Mutating a minibinder against a bacterial DUF5615 domain-containing protein

The target was a DUF5615 domain-containing protein from bacteria.

Target sequence: MRILADENIDAQLVLELRNLGEDVVFIAELNPGIKDQEVFDIASVEKRILLTSDKDFGEIVFRQKKITEGVILLRLSGLSISNKISKLLTLIKDHKPEIPHSFSVVTKNNIRIRRR

Starting binder sequence: SRAARIVDSVMRVQMIIILMRIERYAPPGDRAEIARRMRRFTREELEPLAKIPDPEELRRRRIAANKKVRRELRRLLREFRAANGGGGAAAAAQ

All structures and outcomes described here were computed predictions, not experimental measurements.

1. The first variant combined R24E in the binder's helix 1 with I63H in helix 3. Arg24 had sat near the target's similarly charged Lys35, and Ile63 had rested against target Glu29. The pair was expected to leave the strength of the complex about unchanged, so the starting binder remained the parent sequence. Glu24 ended up near target Glu38, apparently trading one repulsion for another. His63 made no steady contact, and binder Asn66 lost its hold on target Glu29 and Leu30.

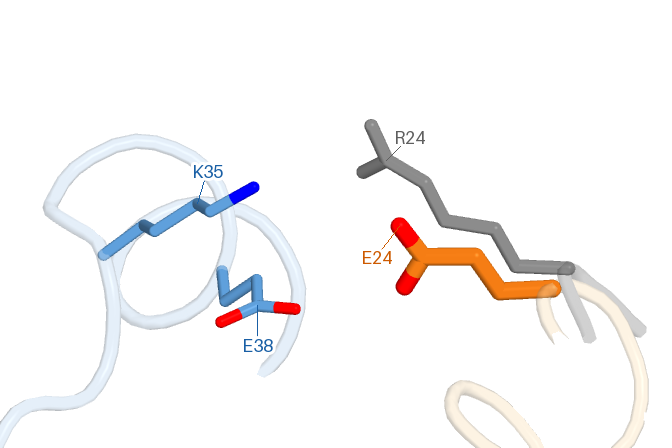
R24E beside target Lys35 and Glu38, with the old side chain in gray, the new one in orange and target residues in blue. In every panel, a dashed line is a polar contact in that particular model; the text counts only contacts that most of the models share.

2. I16V shortened a helix 1 side chain that had leaned on target Val45 and Glu46. Predicted affinity improved, and I16V was carried forward. Val16 kept those neighbors and also touched target Ile42. The smaller branched residue may have sat more comfortably against this target helix, although the Ile42 contact came and went in later models.

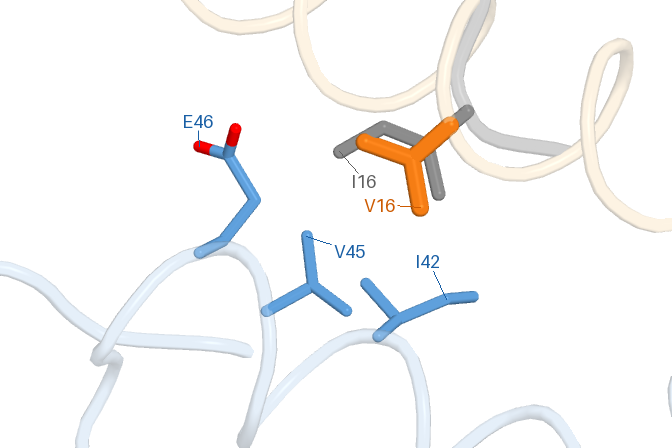
I16V with target Ile42, Val45 and Glu46.

3. M20R and R21Q changed adjacent helix 1 positions. Met20 had lain across target Glu38, Asp41 and Ile42, while Arg21 had formed a salt bridge with that same Glu38. Together they were a large setback for predicted binding. Arg20 paired with target Asp41 but left Glu38 and Ile42, and Gln21 found no steady partner. The new salt bridge probably could not repay the loss of both the old one and the methionine's nonpolar packing.

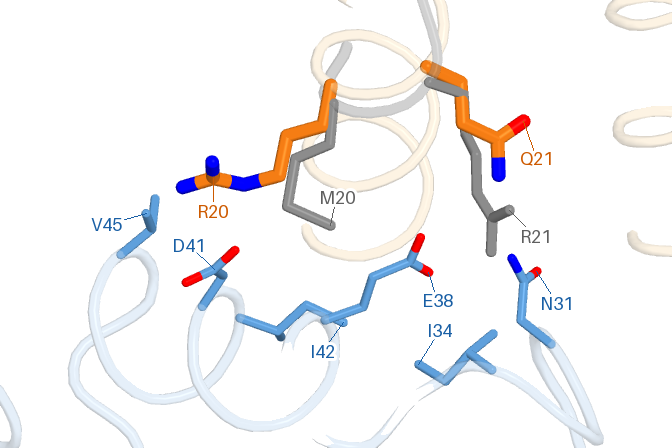
M20R and R21Q with target Asn31, Ile34, Glu38, Asp41, Ile42 and Val45.

4. V10L was paired with M20R, both in helix 1. Val10 had touched target Leu30, and Met20 had covered target Glu38, Asp41 and Ile42. This variant was modelled as a far weaker binder than the parent sequence. Leu10 still reached Leu30, but Arg20 kept only Asp41, and the binder shifted, losing some contacts with target Arg18 and Asn19. A second poor result with M20R cast suspicion on that mutation, though the bulkier Leu10 could have contributed.

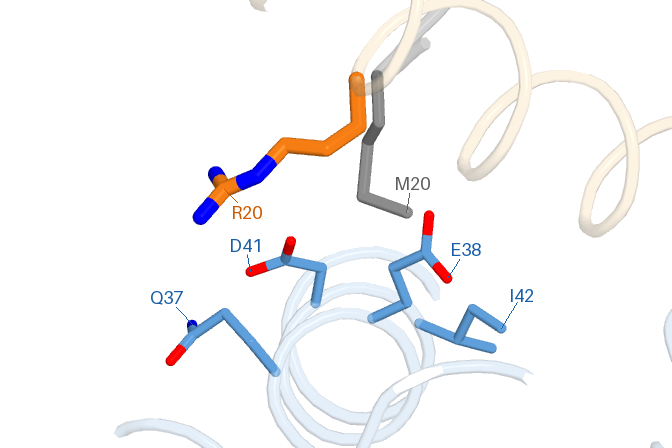
M20R with target Gln37, Glu38, Asp41 and Ile42.

5. R12Q in helix 1 came with I63R in helix 3. Arg12 had only grazed target Glu46, and Ile63 had rested on target Glu29. The binder was predicted to hold on about as tightly as the parent sequence, which stayed in place. Gln12 brushed target Arg2 and Glu46, and Arg63 made only slight contact with Glu29 despite their opposite charges. Binder Arg21 gained a hydrogen bond to target Asn31 while binder Ser9 lost one to target Arg48, perhaps an even exchange.

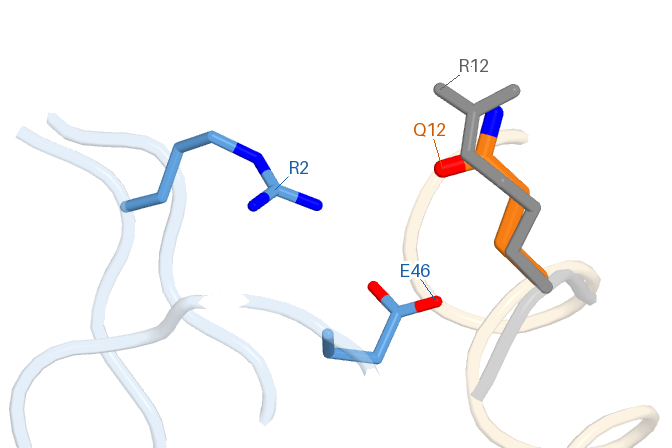
R12Q with target Arg2 and Glu46.

6. E56Q and R59M removed two charges from helix 3. Glu56 had made no steady contact, and Arg59 had scarcely reached target Glu29. The prediction put this variant ahead, and both mutations joined the parent sequence. Gln56 now lay against target Leu15, while Met59 settled among target Ala11, Val14, Leu15 and Glu29. Binder Gln14 also gained packing and a hydrogen bond to the backbone at target Leu30. Covering an unused hydrophobic patch with methionine was the likeliest benefit, but neither mutation was tried alone.

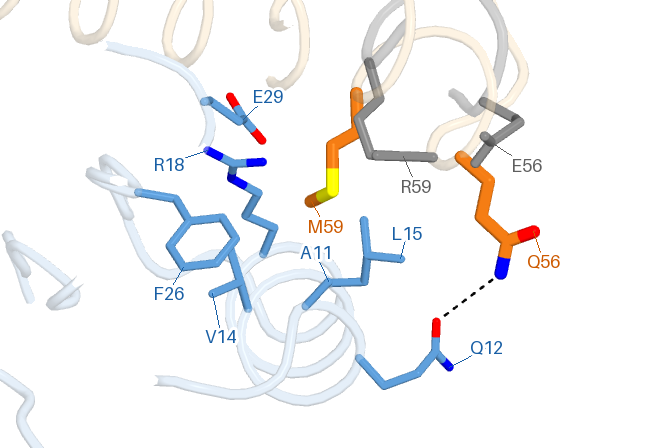
R59M and E56Q with target residues including Ala11, Val14, Leu15 and Glu29.

7. I6W and R12E both altered helix 1. Ile6 had leaned on target Arg18, and in the current parent sequence Arg12 had formed a salt bridge with target Glu46 while lying near target Arg2 and Arg48. The mutations were expected to weaken the complex greatly. Trp6 made no steady contact, and Glu12 placed a negative charge beside Glu46. Lost packing and charge repulsion were both plausible causes, and helix 1 also gave up contacts with target Leu30 and Ile34.

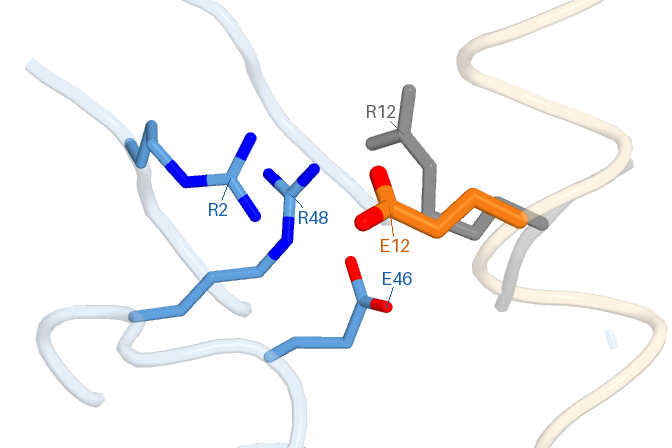
R12E with target Arg2, Glu46 and Arg48.

8. R5S in helix 1 accompanied N66V in helix 3. Arg5 had no steady partner, whereas Asn66 had touched target Glu29 and Leu30 and hydrogen-bonded to the Glu29 backbone. Computed affinity worsened sharply. Ser5 made no lasting contact, Val66 retained only Leu30, and binder Gln14 lost its hold on that leucine. A valine side chain cannot donate a hydrogen bond, so N66V was the more likely culprit, although the pairing left this unproven.

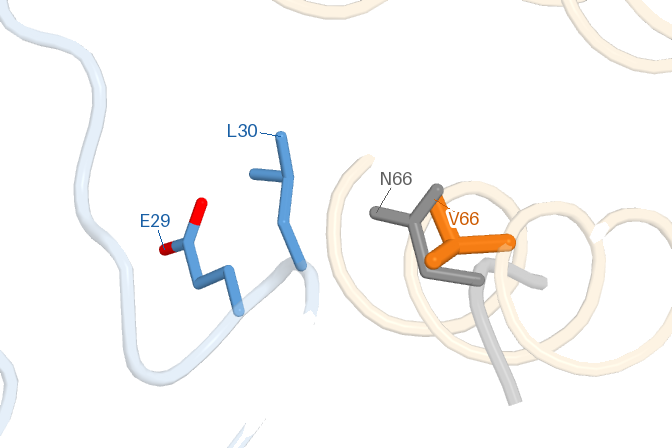
N66V with target Glu29 and Leu30.

9. A3P replaced an alanine near the start of helix 1 that had no steady contact with the target. It was a neutral change for predicted binding and was not kept. Pro3 also stayed off the interface. Proline is often tolerated in the first turn of a helix, where its missing amide hydrogen matters little, which may explain the result.

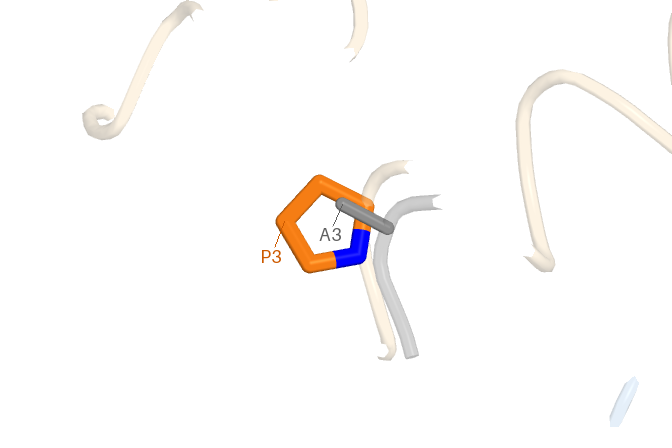
A3P, with no target residue near enough to be drawn.

10. Q94S changed the binder's last residue, in a loop with no lasting target contact. The variant was modelled as neither stronger nor weaker than the parent sequence and was set aside. Ser94 found no partner either, consistent with a tail that played little part in recognition.

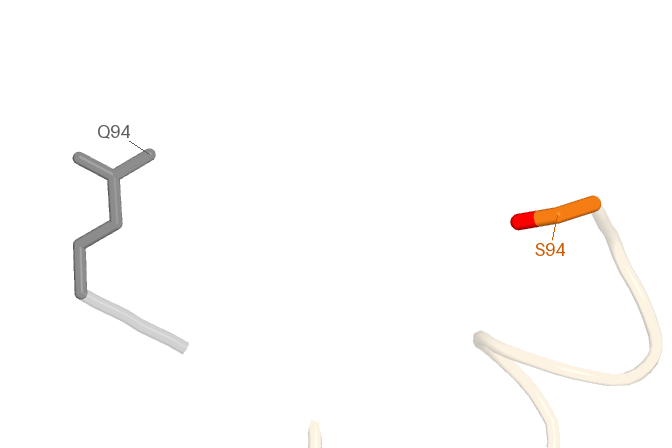
Q94S, with the old binder laid onto the new pose and no target residue near enough to be drawn.

11. L19N in helix 1 was combined with R62I in helix 3. Leu19 had no steady target contact, while Arg62 had formed a salt bridge with target Glu29 but also sat close to target Arg18. The binder was predicted to hold on more tightly, and this variant became the parent sequence. Binder Asn19 stayed off the interface, Ile62 rested against Glu29, and binder Met59 additionally reached target Phe26. Relief of the repulsion with Arg18 may have outweighed the lost salt bridge, though an indirect effect of L19N could not be excluded.

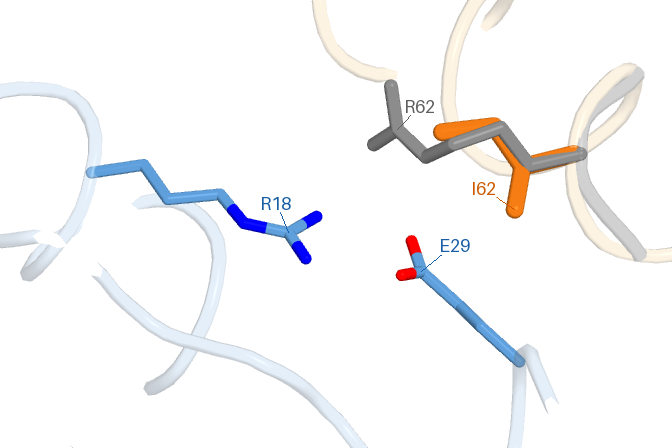
R62I with target Arg18 and Glu29.

12. V10Y in helix 1 came with R70M in helix 3. Val10 had touched target Leu30, and Arg70 had hydrogen-bonded to that leucine's backbone while lying along target Asn31. The prediction placed this variant far behind the parent sequence. Tyr10 contacted target Val25, Glu29 and Leu30 and hydrogen-bonded to Glu29 and the Phe26 backbone. Met70 stayed against Asn31, but the bonds from binder positions 70 and 14 to the Leu30 backbone disappeared. Those losses, or the cost of fitting in a large ring, probably outweighed the added contacts.

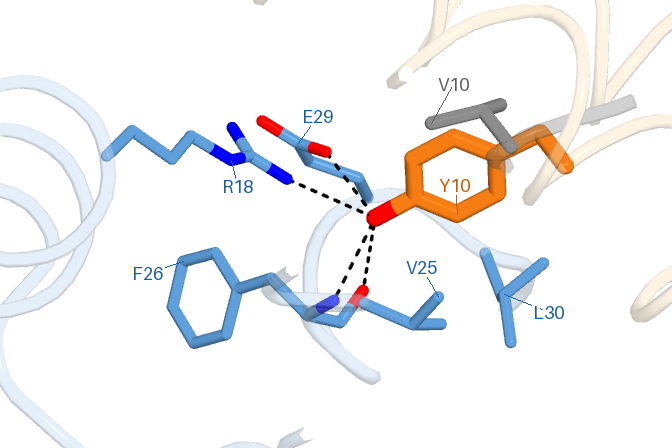
V10Y with target Arg18, Val25, Phe26, Glu29 and Leu30.

13. Q14R in helix 1 was paired with A50K in helix 2. Gln14 had touched target Leu30 and hydrogen-bonded to its backbone, and Ala50 had been off the interface. The complex was expected to be about as strong as before, so neither mutation was kept. Arg14 preserved the backbone bond and added one to target Asn31, while Lys50 made no steady contact. Arginine seemed an adequate substitute for glutamine as a donor here.

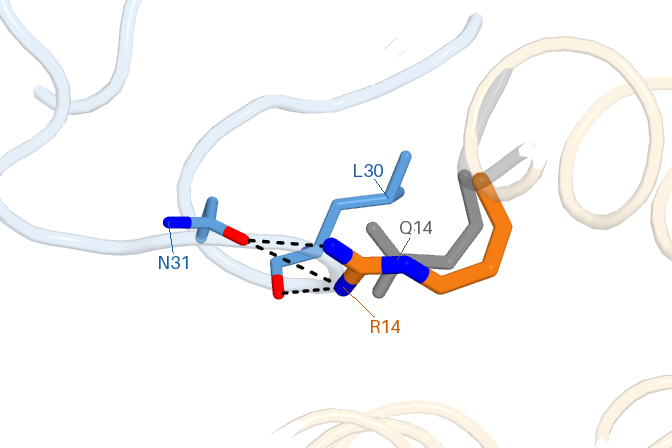
Q14R with target Leu30 and Asn31.

14. R2K and I63A changed helices 1 and 3. Binder Arg2 had hydrogen-bonded to the backbone of target Arg18 and Asn19 and to the latter's side chain, and Ile63 had leaned on target Glu29. Predicted affinity was maintained, and the parent sequence stood. Lys2 kept only the bond to the target's Asn19 backbone, Ala63 just grazed Glu29, and binder Arg21 gained a hydrogen bond to target Asn31. Neither original side chain appeared essential.

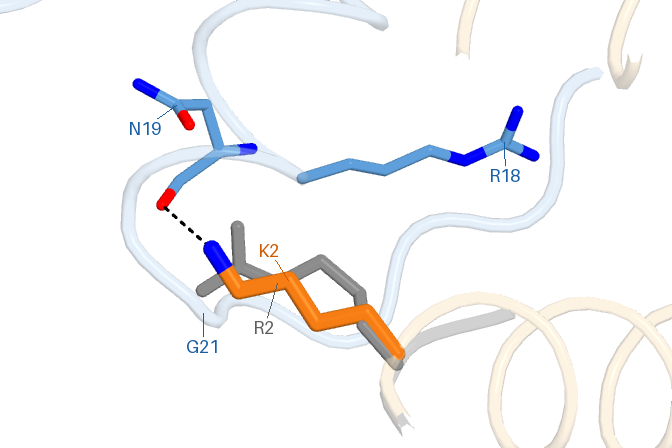
R2K with target Arg18, Asn19 and Gly21.

15. R2L and V16I both lay in helix 1, the second restoring the starting residue. Binder Arg2 had bonded to target Arg18 and Asn19, and Val16 had touched target Val45. The combination was neutral for modelled binding and was not adopted. Leu2 merely brushed Arg18, and Ile16 rested on target Glu46. The hydrogen bonds at position 2 thus looked dispensable. The contacts did not explain why reversing I16V carried no evident cost in this setting.

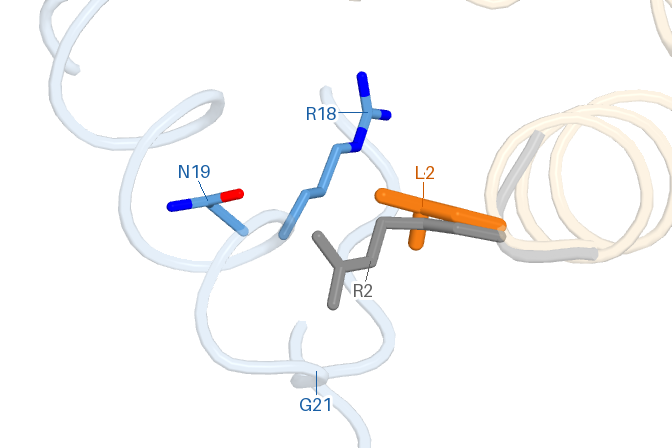
R2L with target Arg18, Asn19 and Gly21.

16. T42V in helix 2 accompanied Q56L in helix 3. Thr42 had no steady target contact, and Gln56 had lain against target Leu15. This variant was computed to be neither the stronger nor the weaker binder, leaving the parent sequence as it was. Val42 stayed off the interface, and Leu56 only skimmed Leu15. Extra hydrophobicity probably offered little where the side chain hardly met the target.

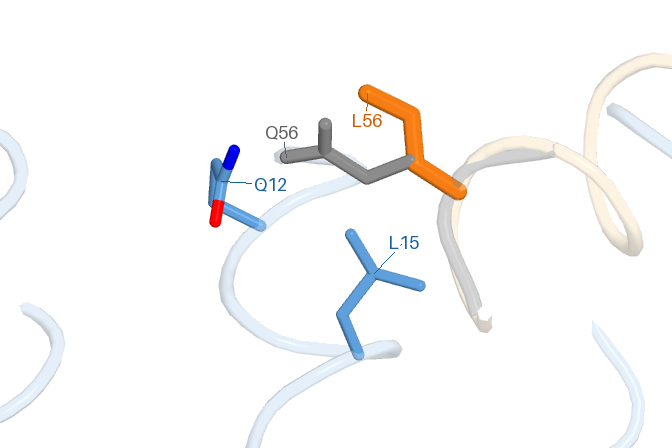
Q56L with target Gln12 and Leu15.

17. P55Q and Q56N changed neighbors in helix 3. Pro55 had grazed target Leu15, and Gln56 had made fuller contact with it. The binder was predicted to grip about as tightly as before, and the pair was not kept. Gln55 now rested on Leu15 and hydrogen-bonded to target Asn19, while Asn56 only brushed target Gln12 and Leu15. Binder Met59 lost target Val14, and binder Arg2 lost its bond to target Arg18, so gains and losses may have cancelled.

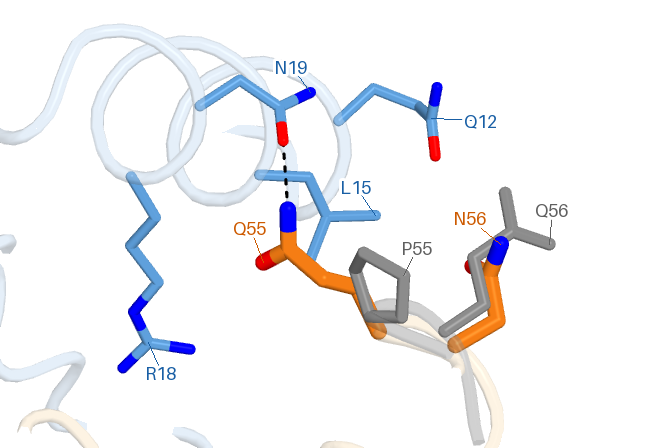
P55Q and Q56N with target Gln12, Leu15, Arg18 and Asn19.

18. I63R was made alone, at the helix 3 position that had leaned on target Glu29. The prediction put it level with the parent sequence, which was retained. Arg63 lightly touched target Phe26, Ala28 and Glu29 without forming a salt bridge, and binder Arg21 gained a hydrogen bond to target Asn31. Simply placing a positive charge near Glu29 was apparently not enough to help.

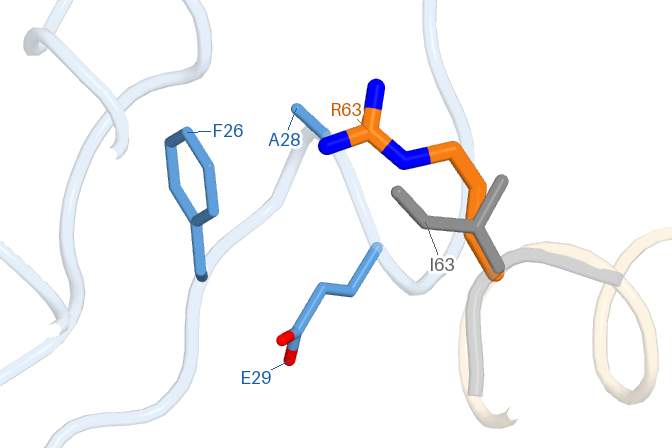
I63R with target Phe26, Ala28 and Glu29.

19. V10G in helix 1 was combined with I63R in helix 3. Val10 had contacted target Leu30, and Ile63 target Glu29. The pair was expected to leave the strength of the complex essentially unchanged and was not carried forward. Gly10 made only faint contact with target Val25 and Leu30, while Arg63 lay against Glu29. The valine's packing seemed expendable, perhaps because other binder residues also covered Leu30.

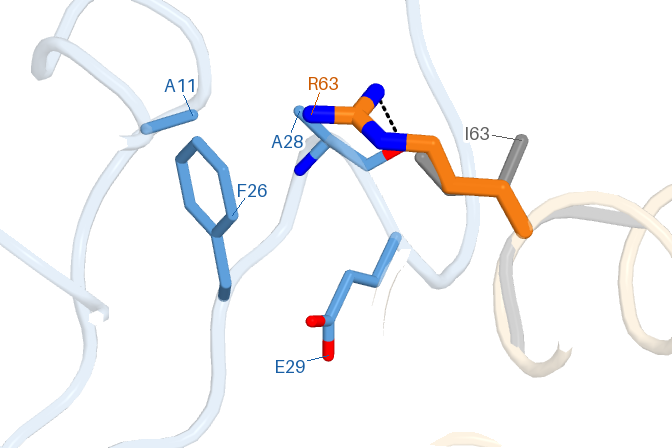
I63R with target Ala11, Phe26, Ala28 and Glu29.

The best design overall was variant 11, which carried I16V, L19N, E56Q, R59M and R62I and was predicted to bind far better than the starting binder.

Final binder sequence: SRAARIVDSVMRVQMVIINMRIERYAPPGDRAEIARRMRRFTREELEPLAKIPDPQELMRRIIAANKKVRRELRRLLREFRAANGGGGAAAAAQ

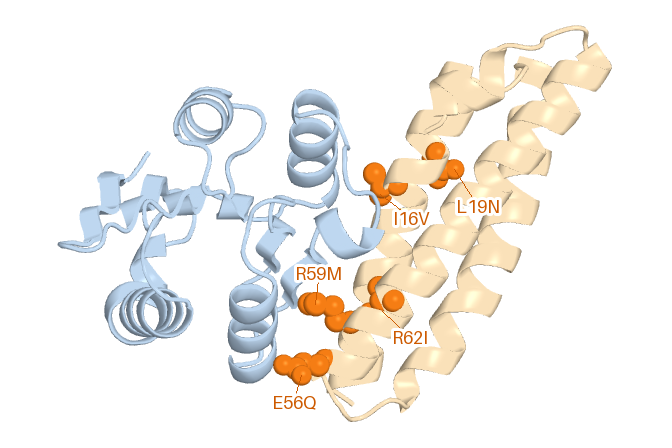
The whole final complex, with the target in pale blue, the binder in pale orange and the side chains that differ from the start as orange spheres.

The predictions favored a binder that covered the target's nonpolar patches and donated hydrogen bonds to its backbone at Glu29 and Leu30. On binder helix 1, Val13, Val16, Ile17 and Met20 supplied hydrophobic cover for target Val25, Leu30, Ile34, Ile42 and Val45, with binder Arg21 pairing with target Glu38. On helix 3, the favored combination was a neutral residue at 56, methionine at 59 for the patch around target Ala11, Val14, Leu15 and Phe26, and isoleucine in place of a positive charge at 62. Binder Gln14, Asn66 and Arg70 provided the donors to the target backbone, and arginine also served at 14.

Binder positions 2, 3, 63 and 94 tolerated the substitutions tried. The large predicted losses came with arginine at 20, removal of the donor at 66 or 70, larger residues at 6 or 10, glutamine at 21, and a negative charge at 12 beside target Glu46. Each arose in a double mutant, so individual blame remained uncertain, but the predictions favored avoiding these changes.